Side-chain swaps in a nanobody against a DUF2922 protein

The target is a DUF2922 domain-containing protein from Eubacteriales.

Target sequence: MAEITKKNLVLTFGTGAGKEVKITIAKPKEGLTSGEISSAMTTIIAANALGEDSLVATKVSAKYVVQQTEAITLA

Starting nanobody, numbered sequentially along the chain: QVQLQESGGGLVQAGGSLRLSCKASGITFRNYIMTWYRQAPGKERELVALIMVSGGPLTVDSVKGRFTISRDNVQNTVYLEMNNLKPEDTAVYYCNALYEGSRSPYWGQGTQVTVSS

In silico complex, binder last:
Amino acid sequence: MAEITKKNLVLTFGTGAGKEVKITIAKPKEGLTSGEISSAMTTIIAANALGEDSLVATKVSAKYVVQQTEAITLA
Amino acid sequence: QVQLQESGGGLVQAGGSLRLSCKASGITFRNYIMTWYRQAPGKERELVALIMVSGGPLTVDSVKGRFTISRDNVQNTVYLEMNNLKPEDTAVYYCNALYEGSRSPYWGQGTQVTVSS
Repeated sequence: MAEITKKNLVLTFGTGAGKEVKITIAKPKEGLTSGEISSAMTTIIAANALGEDSLVATKVSAKYVVQQTEAITLA
Repeated sequence: QVQLQESGGGLVQAGGSLRLSCKASGITFRNYIMTWYRQAPGKERELVALIMVSGGPLTVDSVKGRFTISRDNVQNTVYLEMNNLKPEDTAVYYCNALYEGSRSPYWGQGTQVTVSS
């Protein structure tokens, strides 16, 4: 059985200038719903606080990035 | 009138700890998503942690394991407990409140955290 050794939640936003901004959340809790993730992204956009020349304005994607390790039993 | 007041900042040596508080008035605090941002001189503002209405925290990977966000809906306060502080954590920390679906965020004035090596 593979053992998950790292799990991150990566939130990707678009700016008005067509650039992307990524925010990485470490060790997200179990049971986090898509609705909760979407609400967090909406809040980050509405804060008007991230970005240089053009602020984050759109949700591009949210994904889990998972690293797994599978042990091989040796004879 | 809505006010967010941060406190708990200061000067601390590397490896030290601080607890930031942000007390809210003039809102129904339990219904707001609360967020901590920080900005160091000459750098872009960055997200640190967010706590949802349900109490579910989201913490960026750069501070995971060192910083913990929590909320007290009786005291109308959000906290950021910061441990094992590093010089790169030096910044002004800002509290933000946003009602879900609103585009009218509230901001505190910020509290300075300075971590000496």

All structures and binding outcomes here are computed predictions, not measurements.

1. With serine 54 changed to isoleucine in CDR2, the binder is predicted to underperform the starting design, which remains the template for further swaps. Ser54 hydrogen-bonds to Glu36 on a target helix, whereas Ile54 only grazes it. A wholly nonpolar side chain is probably a poor neighbour for that carboxylate.

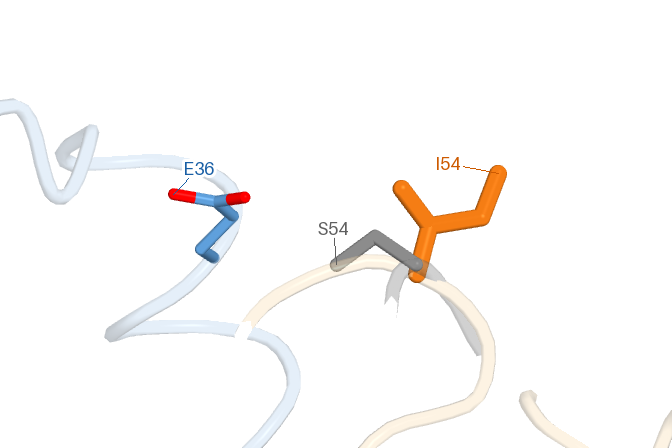
Serine 54 to isoleucine beside target Glu36, with the old side chain gray, the new one orange and the target blue. In every panel, a dashed line is a polar contact in that particular model; the text goes by what most predictions agree on, which may be fewer bonds.

2. Swapping leucine 50 to isoleucine and leucine 58 to tyrosine, both in CDR2, greatly weakens predicted binding. In the template, Leu50 rests on target Ala40 and Thr43, and Leu58 on target Ile25 and Leu32. The mutant cannot be placed reliably. Either isoleucine's earlier branch or tyrosine's bulky ring could fit this largely nonpolar surface badly.

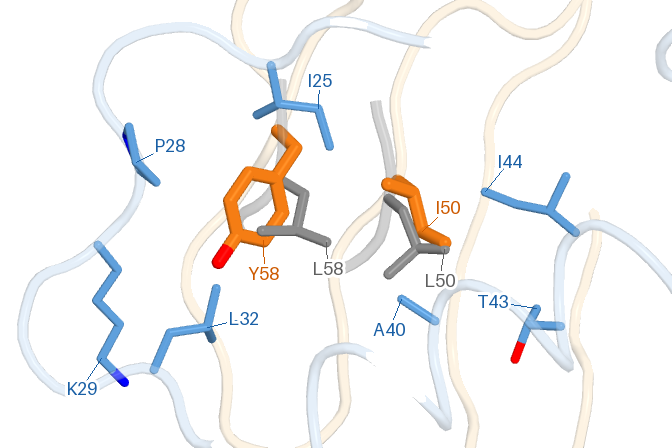
Leucine 50 to isoleucine and leucine 58 to tyrosine, near target Ile25, Leu32, Ala40 and Thr43.

3. Computationally, the mutant carrying threonine 59 to tyrosine in CDR2 and glutamate 100 to histidine in CDR3 binds far less favorably than the template. Thr59 makes a backbone-to-backbone hydrogen bond with Ala26 on a target strand, and Glu100 hydrogen-bonds to target Ser39. With no dependable structure for the mutant, the contacts do not show which swap is responsible.

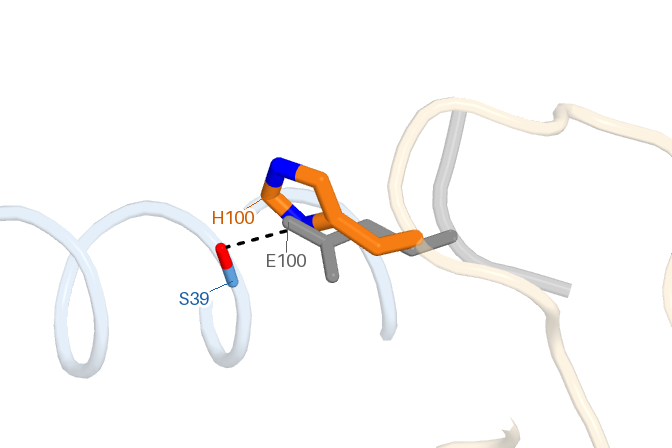
Glutamate 100 to histidine beside target Ser39.

4. Here is what isoleucine 33 to valine in CDR1 does when paired with leucine 58 to tyrosine: it sharply lowers predicted affinity. Ile33 lies against target Thr43 in the template, but the mutant's position is uncertain. Valine may be too short, although suspicion also falls on Tyr58, which this mutant shares with the second.

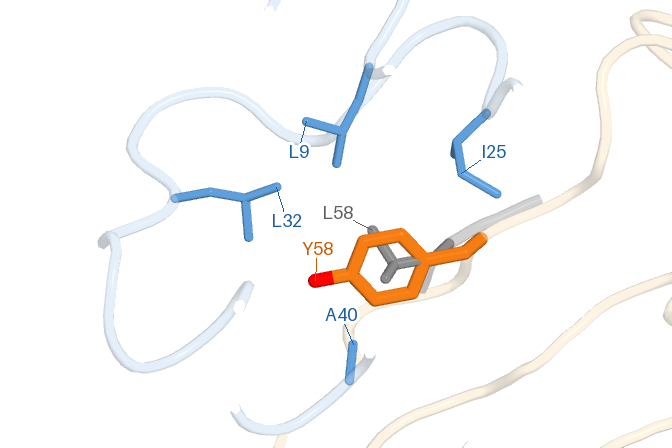
Leucine 58 to tyrosine among target Leu9, Ile25, Leu32 and Ala40.

5. Changing methionine 52 to leucine and serine 54 to threonine, both in CDR2, is predicted to favor complex formation. Leu52 keeps methionine's contact with target Glu36 and adds target Ala40, while Thr54 preserves the hydrogen bond to Glu36. The branched leucine may sit more snugly on the helix, though neither swap is tested alone. Both enter the template.

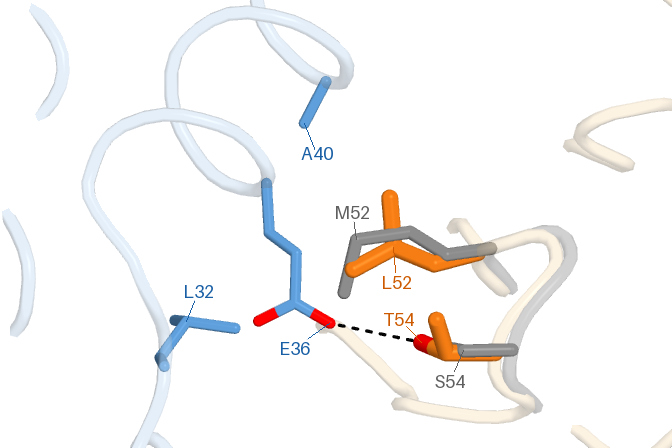
Methionine 52 to leucine and serine 54 to threonine, with target Leu32, Glu36 and Ala40.

6. Under isoleucine 33 to leucine in CDR1 and serine 102 to isoleucine in CDR3, modelled affinity goes down steeply. Ile33 touches target Ser39 and Thr43 in the current template; Leu33 keeps only Thr43, and binder Leu50 loses its own contact with that threonine. Ser102 brushes target Ala46, while Ile102 finds no stable partner. Looser packing along the helix may contribute.

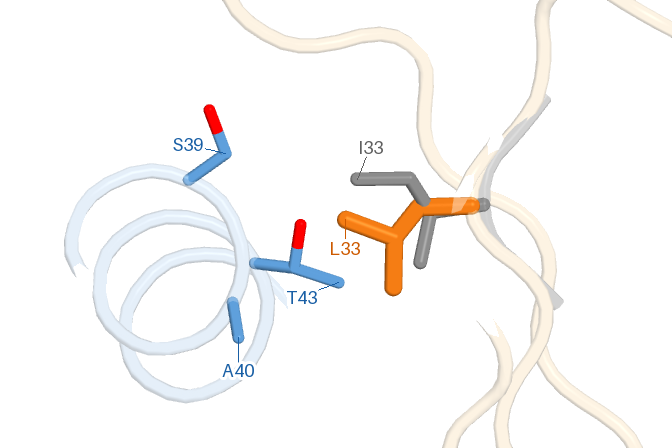
Isoleucine 33 to leucine beside target Ser39, Ala40 and Thr43.

7. With leucine 50 changed to tryptophan, the binder is predicted to fall far short of the template. Trp50 keeps target Ala40, gives up Thr43 and reaches Leu11, Ile25 and Ile44, while binder Arg45 gains contact with target Ala49. The wider contacts do not explain the loss. One possibility is that the large indole ring disturbs how the surrounding surfaces meet.

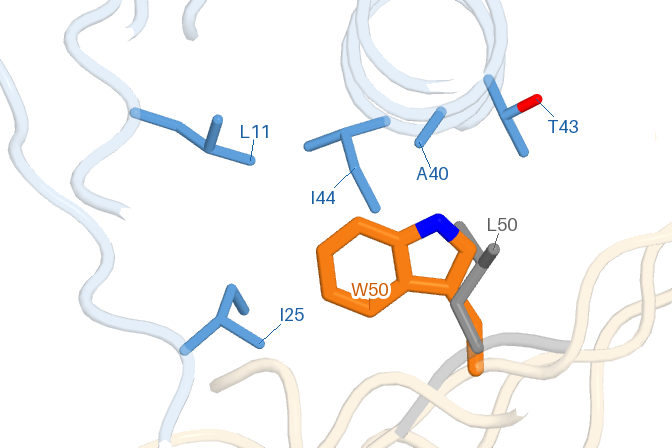
Leucine 50 to tryptophan among target Leu11, Ile25, Ala40, Thr43 and Ile44.

8. Swapping phenylalanine 29 to leucine in CDR1 and glycine 56 to serine in CDR2 strengthens predicted binding. Gly56 only skims Lys29 in a target loop, whereas Ser56 lies against it and hydrogen-bonds to both it and target Glu36. Binder Thr54 also settles against Glu36, though binder Glu100 and Pro105 lose target Ser39 and Ala47, respectively. The new hydrogen bonds are a plausible cause, but an indirect effect of binder position 29, which has no steady target contact before or after, cannot be excluded. Both swaps join the template.

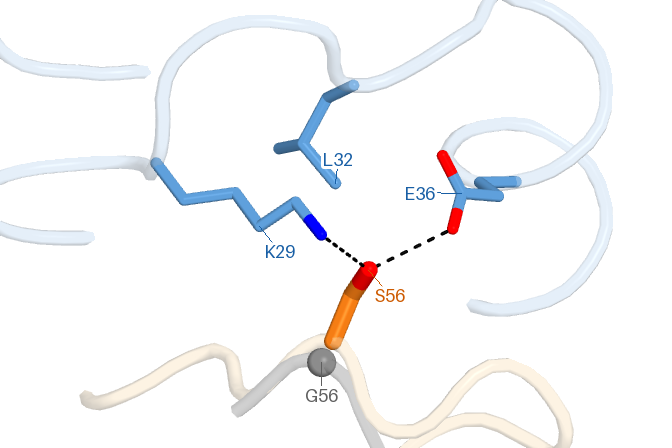
Glycine 56 to serine with target Lys29, Leu32 and Glu36.

9. Computationally, the mutant carrying threonine 54 to lysine binds comparably to the template, which keeps Thr54. Lys54 has no lasting target contact, and the hydrogen bonds from binder positions 54 and 56 to target Glu36 both disappear. These bonds therefore seem dispensable here, perhaps because lysine's positive charge offers the glutamate a longer-range attraction that isoleucine cannot.

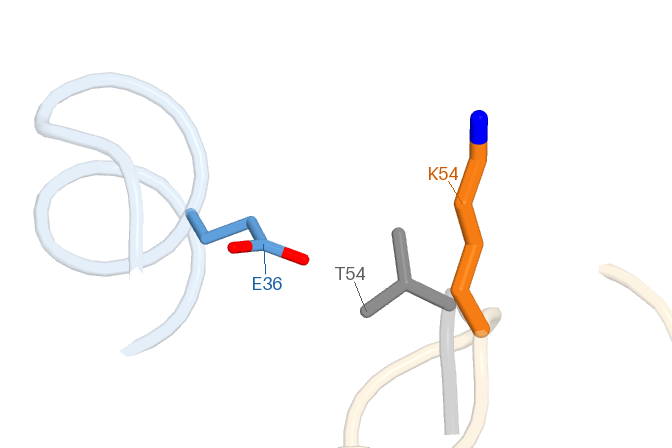
Threonine 54 to lysine beside target Glu36.

10. The effect of leucine 98 to arginine in CDR3 is a large drop in predicted affinity. Leu98 sits on Thr43 and Ala46 of the target helix, and the mutant yields no trustworthy arrangement. This patch of methyl groups probably offers little compensation for burying a charge.

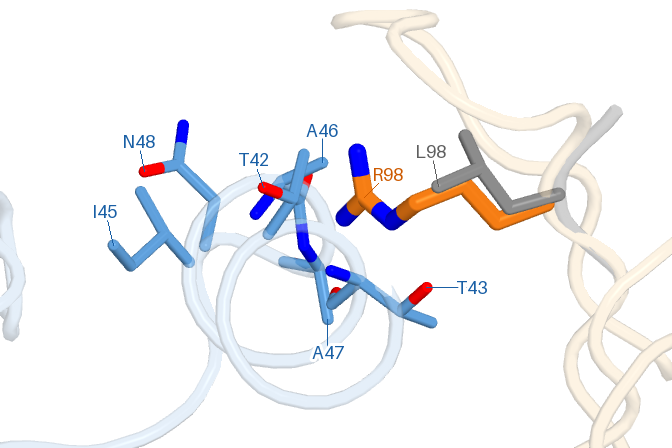
Leucine 98 to arginine, overlaid on the template's pose, near target Thr42, Thr43, Ala46 and Ala47.

11. Changing leucine 50 to alanine and serine 102 to isoleucine is expected to strongly disfavor complex formation. The mutant's contacts cannot be read with confidence. Alanine is probably too small to replace Leu50 against target Ala40 and Thr43, but Ile102, also present in the sixth mutant, may carry its own cost.

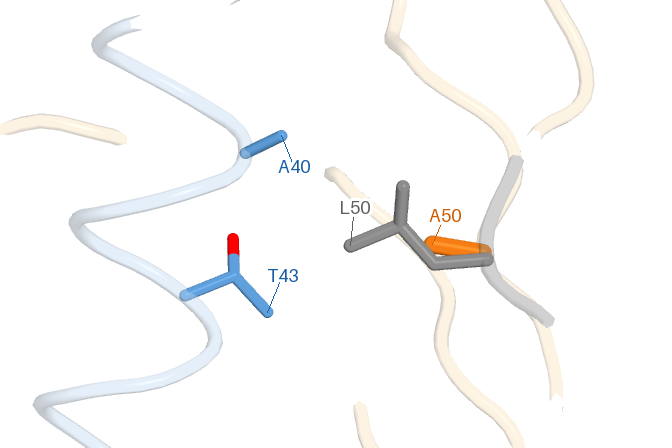
Leucine 50 to alanine beside target Ala40 and Thr43.

12. Under isoleucine 33 to leucine and, in CDR3, arginine 103 to proline, computed affinity goes down. This time Leu33 adds target Ser39 to its Thr43 contact, and binder Glu100 regains its hydrogen bond to Ser39. Pro103, like Arg103, hardly reaches target Ala46. These contacts do not account for the decline; proline may restrict the loop's shape.

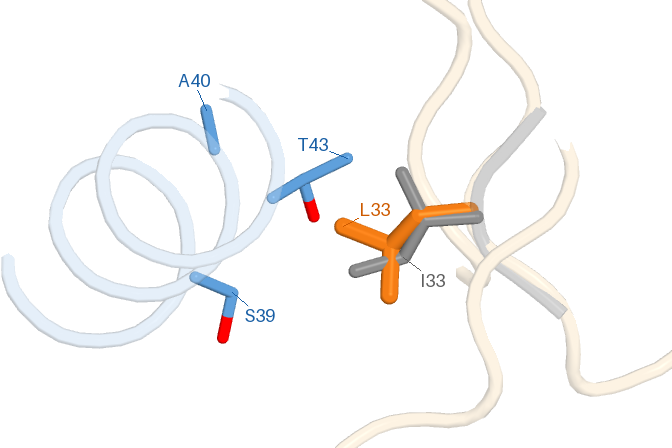
Isoleucine 33 to leucine with target Ser39, Ala40 and Thr43.

13. With threonine 54 changed to serine and leucine 58 to proline, the binder is predicted to perform far below the template. No reliable complex emerges. Serine bonds to target Glu36 in the starting design, so proline is the likelier culprit. It lacks leucine's reach toward target Ile25 and Leu32, and could distort the backbone pairing of neighbouring binder Thr59.

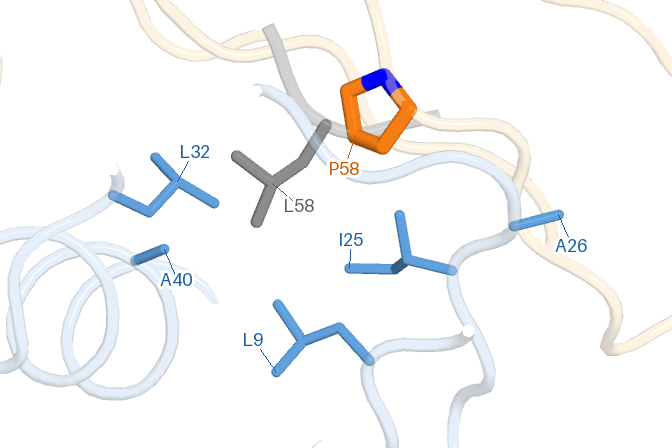
Leucine 58 to proline near target Ile25, Ala26 and Leu32.

14. Swapping serine 56 to isoleucine and leucine 58 to alanine severely weakens modelled binding. The mutant's placement is unresolved, but chemically it loses both a hydroxyl near target Lys29 and Glu36 and most of the side chain covering target Ile25 and Leu32. Either loss could matter.

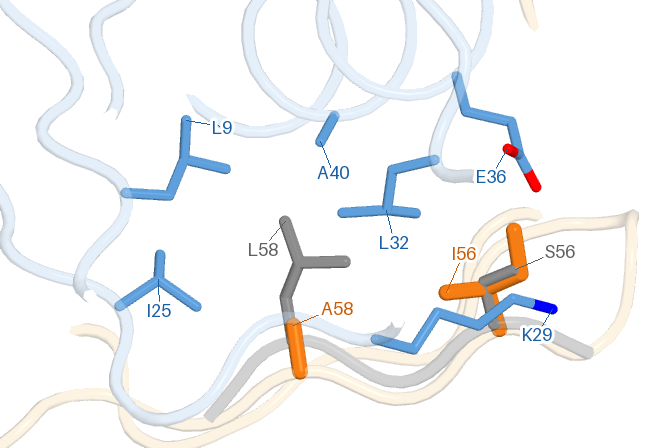
Serine 56 to isoleucine and leucine 58 to alanine, overlaid on the template's pose, near target Ile25, Lys29, Leu32 and Glu36.

15. Computationally, the mutant carrying leucine 52 to phenylalanine and serine 56 to histidine binds less favorably than the template. Phe52 keeps target Glu36 and Ala40 but trades Ser39 for Leu32. His56 leans on target Lys29 and Leu32 without serine's hydrogen bonds, binder Pro57 picks up Lys29, and binder Thr54 loses Glu36. The rings may crowd out polar contacts that the new packing does not repay.

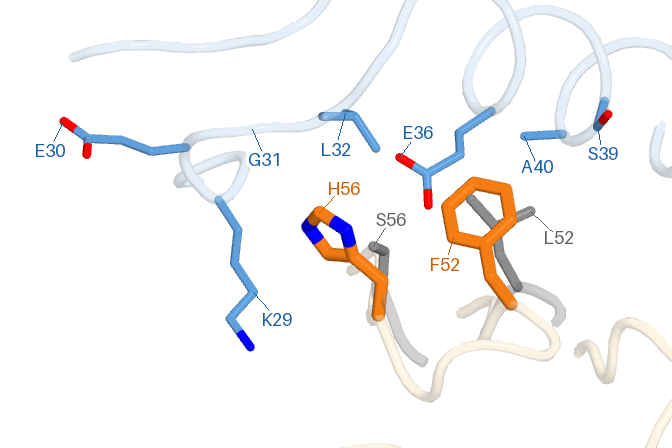
Leucine 52 to phenylalanine and serine 56 to histidine, near target Lys29, Leu32, Glu36 and Ala40.

16. Here is what leucine 98 to phenylalanine does: it raises predicted affinity. Phe98 retains target Thr43 and Ala46 and extends to Thr42. Binder Glu100 recovers its hydrogen bond and packing with target Ser39, while binder Ser56 stops packing against target Lys29 but still bonds to it. A flat, uncharged ring probably covers this helix face more fully than leucine, without arginine's burial cost. The swap is kept.

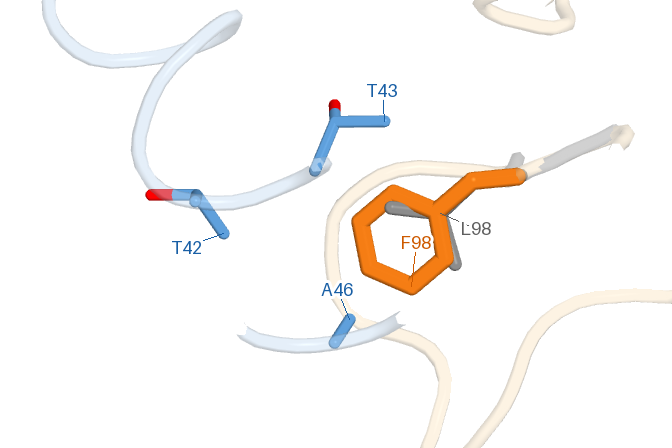
Leucine 98 to phenylalanine beside target Thr42, Thr43 and Ala46.

The best design is this last mutant, predicted to bind far better than the start. It carries phenylalanine 29 to leucine, methionine 52 to leucine, serine 54 to threonine, glycine 56 to serine and leucine 98 to phenylalanine, and its interface is modelled with confidence.

Final sequence: QVQLQESGGGLVQAGGSLRLSCKASGITLRNYIMTWYRQAPGKERELVALILVTGSPLTVDSVKGRFTISRDNVQNTVYLEMNNLKPEDTAVYYCNAFYEGSRSPYWGQGTQVTVSS

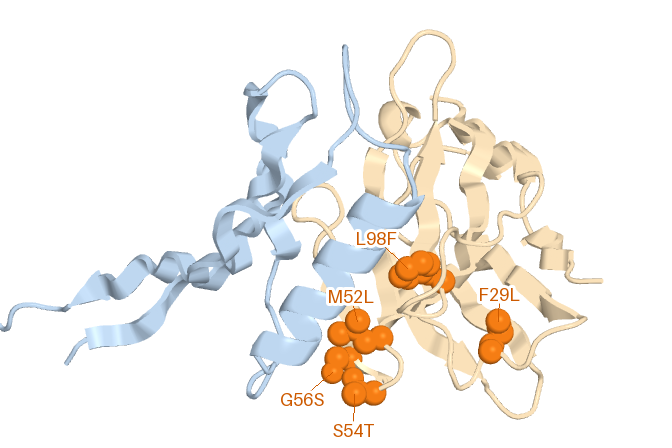
The whole final complex, with the target pale blue, the binder pale orange and side chains that differ from the start as orange spheres.

The predictions favor a binder that covers the target helix from Glu36 to Ala46 with nonpolar side chains: Ile33, medium-sized leucines at 50 and 52, and an aromatic ring at 98. They favor keeping Leu58 against target Ile25 and Leu32, since every mutant replacing it fares far worse, though always alongside another swap. Small hydroxyl side chains at binder positions 54 and 56 suit target Glu36 and Lys29, with lysine tolerated at 54.

Binder Thr59 and Asp61 pair with the target backbone at Ala26 and Thr24. Framework Tyr37, Leu47 and Trp107 add nonpolar contacts, although no mutant tests the framework.

Single swaps argue against isoleucine at 54, tryptophan at 50 and arginine at 98. Paired swaps suggest, less directly, avoiding replacements for Ile33, alanine at 50, rings at both 52 and 56, and isoleucine at 102.